The binder covers a mostly helical surface of a DUF7344 domain-containing protein from Halobacteriales, where a stretch near the start of the chain lies alongside the last helix. Leucine, valine and proline side chains make much of this surface nonpolar, with charged residues nearby. Every statement about binding here is inferred from computed structures, and nothing is measured.

Target sequence: MDLNGKYENESSVAPGVVLSVIANEQQRAVINALDRADDDTLEFDELTERVAERVRDGEPADGRHRRRVRTALHHTHIPKLESCGMVRRDPETDTVQSQTGDLSRELLAVLAAHEARE

Starting binder: SESEKLKGNLAFLRSMFKEIIDDAEEEGDEKFAKRSKRLYRRMAKLLREEIREAEEADAAAAQ

Here is the predicted structure of the unmutated complex.
Amino acid sequence: MDLNGKYENESSVAPGVVLSVIANEQQRAVINALDRADDDTLEFDELTERVAERVRDGEPADGRHRRRVRTALHHTHIPKLESCGMVRRDPETDTVQSQTGDLSRELLAVLAAHEARE
Amino acid sequence: SESEKLKGNLAFLRSMFKEIIDDAEEEGDEKFAKRSKRLYRRMAKLLREEIREAEEADAAAAQ
């Protein structure tokens, strides 16, 4: 999507929706992983791996944890993020691309910078 | 209600940014503190508008 289309899409996402995503640890981890990726895009299986590693919450990074995260992303988080316009999942390539606008991206950047100071 | 949930979101935003800004100011990082204040003001303005709209919808539904 071109720069004009991407940035104008941010204007349509309600701030309350953005904050609910930020408060959800796995949904926030999805957006953070996509922001770090080339062209803000990852294959779904790679996205799952990065989220599972970031959101271990004291759990071992093992196959059971990864399967639970995969299930949550597939059935709950990615569909919710897509319905509110923050990501898009391409069924042909099974990739997920961030469509996060400038305001949401800056909020996440400020949070990430603050967390890095600890 | 939707308006009460959004008011909670505003309180969360304010508390989170107070911590971020206070920490930046203690460390002398004036640029990050100003960036954070500007972002907070933008988010808070939009969220207050969303709250006002939700209050109008809640009042209509109570009829």

This 63-residue minibinder has two helices. On the first, N9 and L13 meet target L19, while M16, F17 and I20 lie along the target's last helix. The second runs from F32, beside target R117, to E50, beside target G16. Each round is compared with the working design, the best so far. Residues belong to the binder unless marked as the target's.

## Round 1

L13I, F17V, A24I and R42E sharply weaken predicted binding. Beforehand, L13 rests on target L19 and F17 on target L107, while A24 and R42 only graze the surface. The variant has no reliable placement, perhaps because the two beta-branched replacements in those nonpolar contacts reach the leucines poorly.

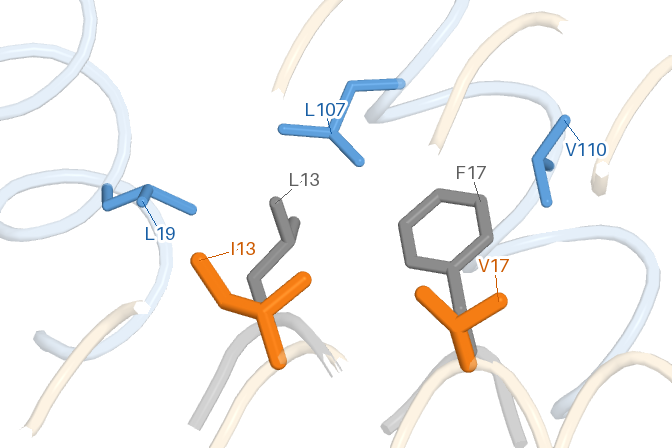
L13I and F17V are overlaid on the earlier pose near target L19 and L107, with old side chains gray, new ones orange and target residues blue. Here and below, any dashes link polar atoms that lie close in one sampled model; the text follows the consensus of the predictions, so the two can differ.

## Round 2

I20E with R42F is a large predicted setback, with no dependable pose. I20 normally covers target V110 and H114, and burying a charged glutamate there is probably costly, although R42F may contribute.

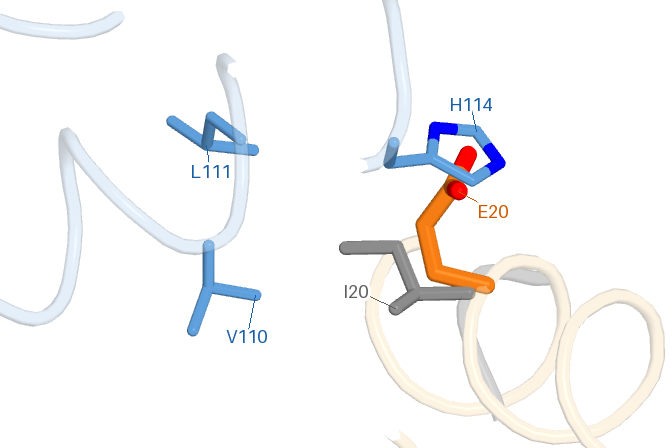
I20E is overlaid near target V110, L111 and H114.

## Round 3

Once F32Y and R35M are made, the binder is expected to grip far more loosely. Both original residues touch target V110, and F32 also meets target A113 and R117. Tyrosine's added hydroxyl may fit badly, but the new pose is too uncertain to tell.

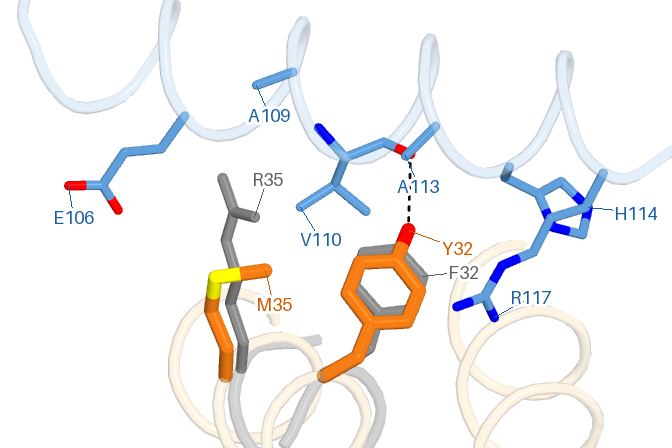
F32Y and R35M appear with target E106, V110, A113 and R117.

## Round 4

I20M, S36L, M43W and E56A strengthen predicted binding. Where M43 touched target L19 and L103, the broad ring of W43 spans target P15, V18, L103, S104 and L107 and hydrogen-bonds to the target's L103 backbone. L36 settles onto target V110, which serine scarcely reached. M20 retains target V110 and H114, and position 56 stays off the interface.

L47 also gains target P15 and L19, while D29 and F32 lose target R117. Fuller nonpolar packing plausibly outweighs the losses, though no single replacement can be credited. All four enter the working design.

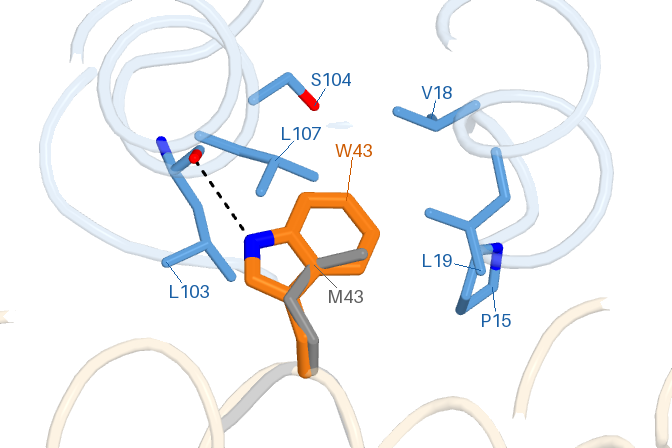
M43W is shown among target P15, V18, L103, S104 and L107.

## Round 5

For M20F and L39R, the computed verdict is much weaker binding, without a trustworthy pose. M20 and L39 both lean on target V110. A rigid ring may crowd that valine, and arginine's charge may suit it poorly despite nearby target E106.

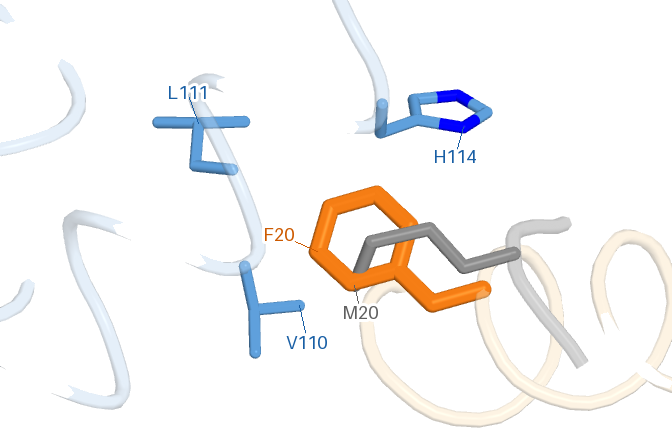
M20F appears beside target V110, L111 and H114.

## Round 6

M16R, R35Q, L46E and E50R amount to a major predicted setback. The binder shifts: position 16 moves from target L111 to L19, and position 46 from target P15 to L103. R35's salt bridge to target E106 and E50's hydrogen bond to target G16 vanish, although R42 picks up the bridge. Charging two nonpolar contacts may drive the shift.

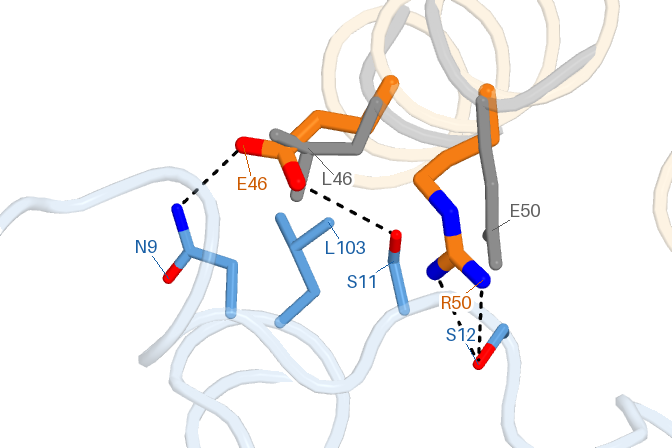
L46E and E50R appear near target S11 and L103, with the old binder overlaid on the new pose.

## Round 7

With N9V, L36I, L39N and W43Q, the modelled grip becomes far looser, and no clear pose emerges. Valine cannot make N9's side-chain hydrogen bond to target G16. Polar residues at 39 and 43 probably also sacrifice packing around target V110 and L103.

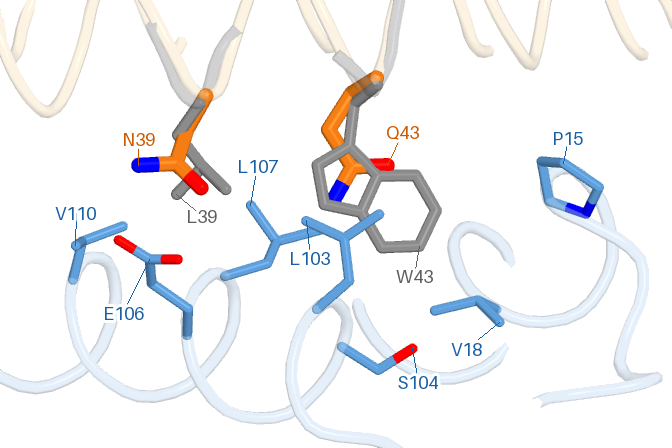
W43Q and L39N are overlaid near target P15, L103, L107 and V110.

## Round 8

F17L, F32Y, L39F and E50Q greatly weaken predicted binding. Three residues covering target L107 and V110 change shape at once, and the partner of target G16 loses its charge. Without a credible pose, the contacts cannot identify the cause.

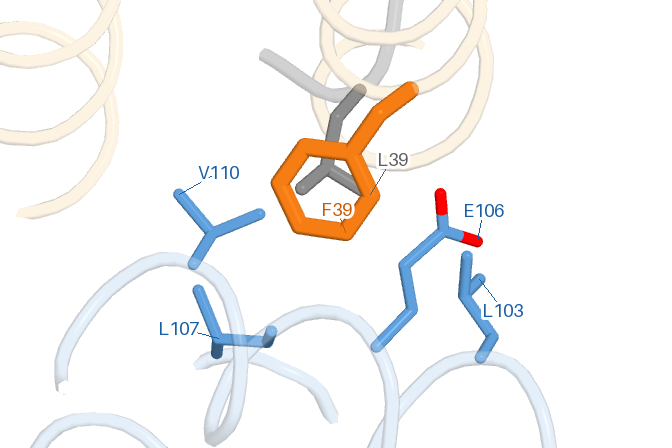
L39F is shown with target L103, E106, L107 and V110.

## Round 9

The call on E19K and E50Q is essentially unchanged predicted binding. K19 removes a likely repulsion from target E118 but gives up contact with target H114. Q50 trades the hydrogen bond to target G16 for packing against target P15. These and other exchanges may cancel, and neither replacement is kept.

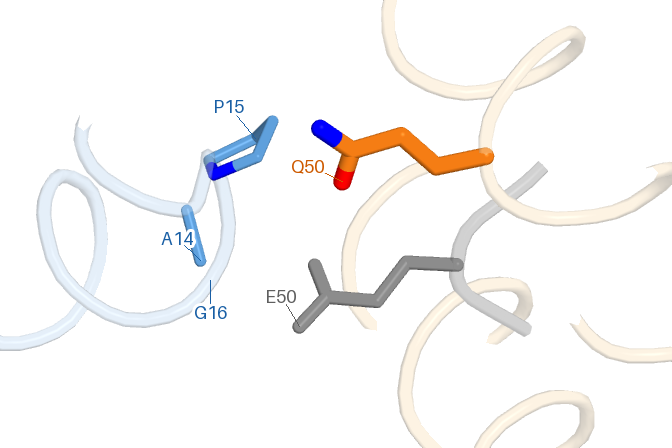
E50Q appears beside target A14, P15 and G16.

## Round 10

L13R, F17I, L47F and E50I bring a severe predicted setback and leave the placement unresolved. L13 and L47 share target L19, so a charge and a bulkier ring could disrupt that cluster. Isoleucine may also cover target L107 less well than F17 does.

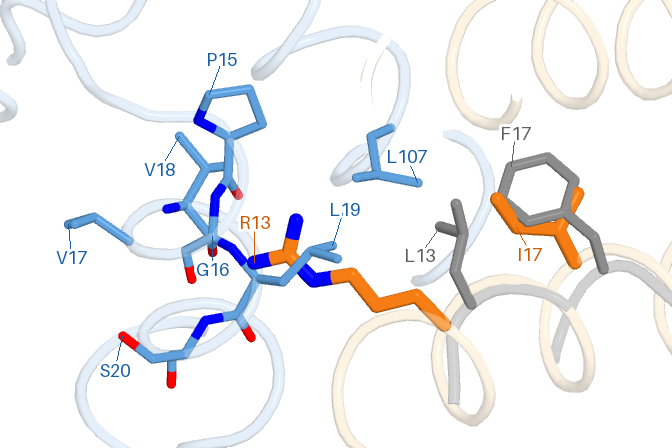
L13R and F17I are overlaid near target L19 and L107.

## Round 11

After N9L and W43F, the binder is expected to hold more loosely. L9 touches target G16 and L19 but loses asparagine's hydrogen bond. F43 keeps most of tryptophan's neighbours, yet loses target S104 and the bond to the target's L103 backbone. Neither new side chain can donate a hydrogen bond, which may explain the decline.

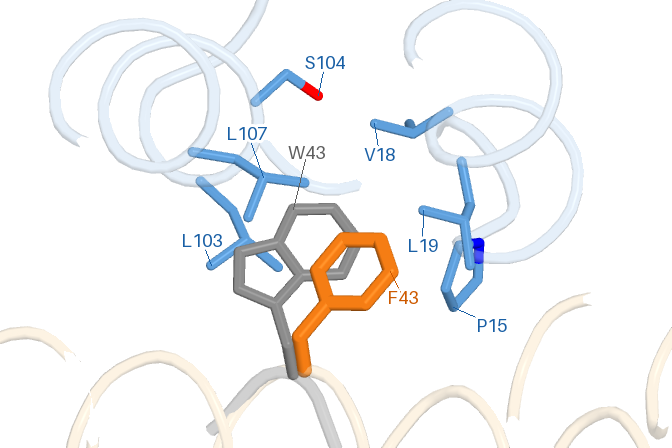
W43F is shown among target P15, V18, L103, S104 and L107.

## Round 12

F17Y and L47Q markedly weaken computed binding, and the binder cannot be placed reliably. Both add polar groups at nonpolar contacts, F17's with target L107 and L47's with target P15 and L19. Stripping water from those groups may cost more than the surface repays.

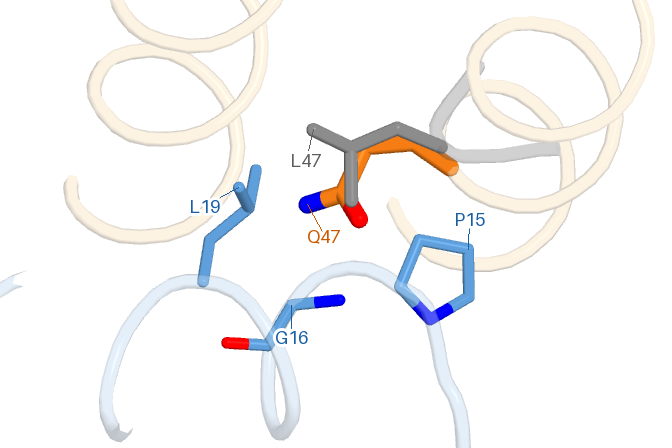
L47Q appears with target P15, G16 and L19.

## Round 13

For N9Q and R41K, the prediction is improved binding. Q9 preserves the hydrogen bond to target G16 and the contact with target L19, and now also packs against that glycine, perhaps thanks to its extra methylene. Position 41 makes no lasting contact either way, while D29 and F32 regain target R117. Both replacements are carried forward.

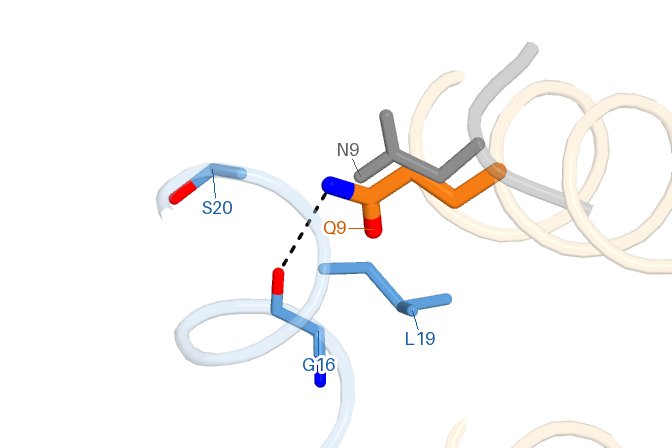
N9Q is shown beside target G16, L19 and S20.

## Round 14

F12D, D29S, L39M and E50M are a large predicted setback, with no convincing pose. Serine cannot reproduce D29's salt bridge to target R117, and methionine is a poor substitute for E50's hydrogen bond. Aspartate near target I22, or altered packing at position 39, could add to the cost.

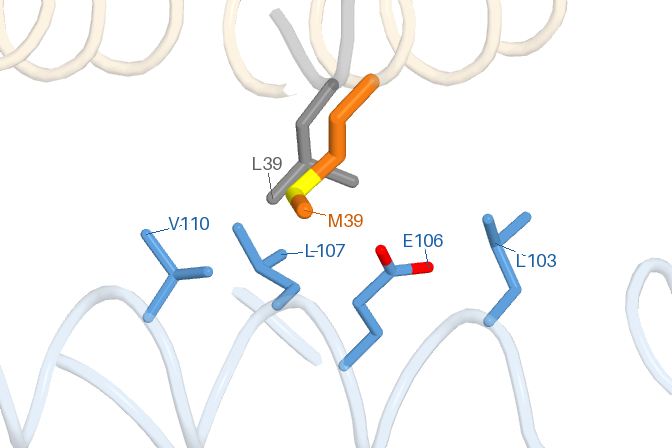
L39M appears with target L103, E106, L107 and V110.

## Round 15

Once Q9V and M20L are made, the predicted hold is much looser. V9 keeps target L19 but loses target G16, and L20 keeps target H114 but loses target V110. Both branched replacements are shorter than the originals, suggesting that reach matters.

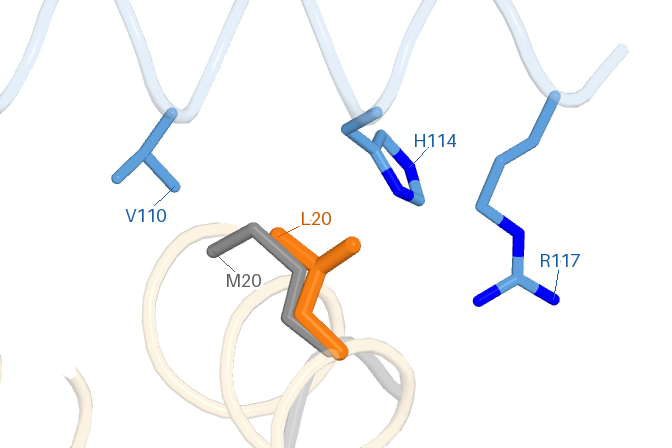
M20L appears near target V110, H114 and R117, with the old binder overlaid on the new pose.

## Round 16

Q9N, M20I, L36S and W43M substantially weaken modelled binding. All four restore starting residues. I20 keeps the same partners, but N9 and S36 only brush the target, and M43 misses target V18 and S104. The result supports the value of fuller packing by this group.

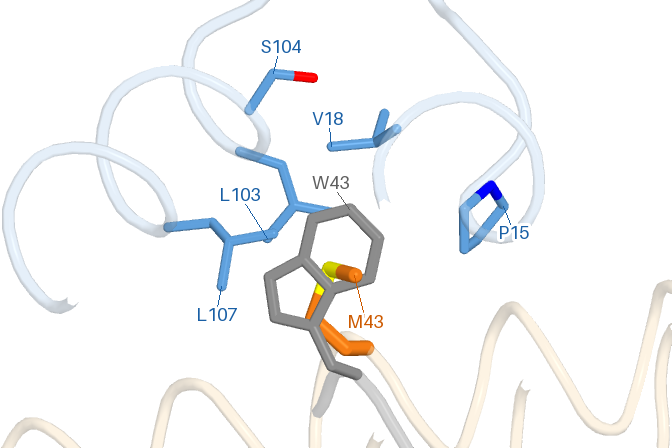
W43M is shown among target P15, V18, L103, S104 and L107.

## Round 17

The computed call for L46K and L47M is far weaker binding. Both retain their partners, including target P15, and K46 adds target L103, so local contacts do not explain the drop. Farther away, Q9 loses target L19 and M20 loses target V110, which may matter more.

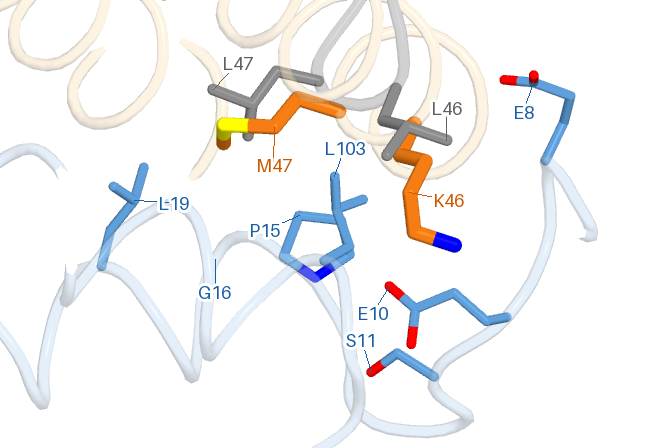
L46K and L47M appear near target P15, L19 and L103.

## Round 18

A11K, F32L, A33V and D58E yield a predicted improvement. Positions 11, 33 and 58 have no steady contact before or after. Whereas F32 lay against target V110 and R117, L32 merely skims the arginine, and D29 loses its salt bridge. M16 gains target I22, but the contacts offer no clear explanation. All four replacements join the working design.

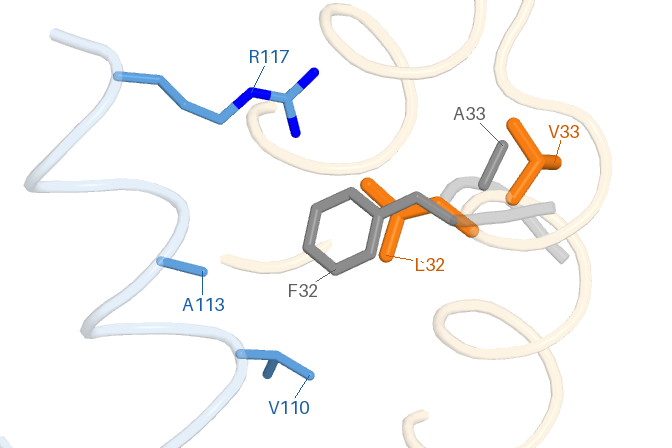
F32L and A33V are shown with target V110, A113 and R117.

## Round 19

With R35L and L39M, the binder is expected to grip less tightly. L35 forfeits the salt bridge to target E106. M39 keeps leucine's partners and adds target L107, but L36 slips off target V110. The added contact apparently fails to offset these losses.

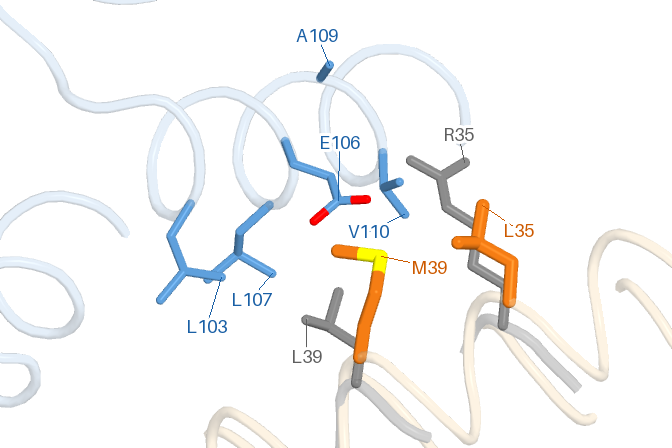
R35L and L39M appear beside target E106, L107 and V110.

## What the predictions favor

The best design comes from round 18 and is predicted to bind far better than the start, with a confidently modelled interface. It carries N9Q, A11K, I20M, F32L, A33V, S36L, R41K, M43W, E56A and D58E.

Final binder: SESEKLKGQLKFLRSMFKEMIDDAEEEGDEKLVKRLKRLYKRWAKLLREEIREAEAAEAAAAQ

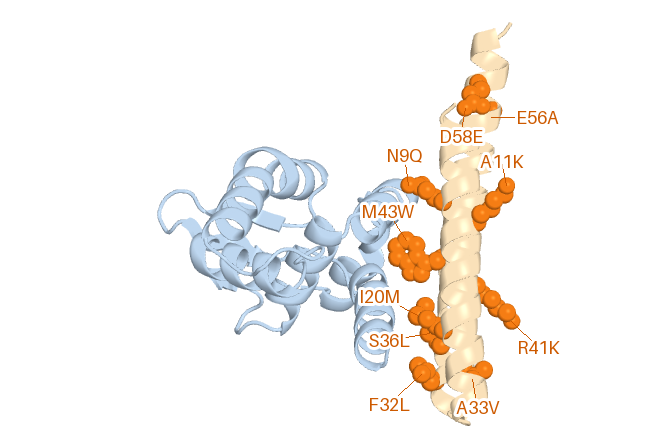
The final complex shows the target in pale blue, the binder in pale orange and the changed side chains as orange spheres.

The predictions favor a well-filled nonpolar centre. Tryptophan at 43 bridges the target's two segments, leucines at 13, 46 and 47 cover target P15 and L19, and M16 and F17 meet target L111 and L107 respectively. A flexible methionine at 20 and leucines at 36 and 39 surround target V110.

Around that centre, they favor long polar side chains: Q9 and E50 hydrogen-bond to the target's G16 backbone, R35 pairs with target E106, and E27 with target R117. Not every polar link appears essential, since E50's is lost in a neutral round and D29's in an improving one.

Most replacements come in groups, so individual blame remains uncertain. Still, the predictions argue against putting charged or polar groups on the nonpolar contacts, shrinking W43, shortening Q9, or assuming that a similar side chain can stand in for F17, M20 or L39.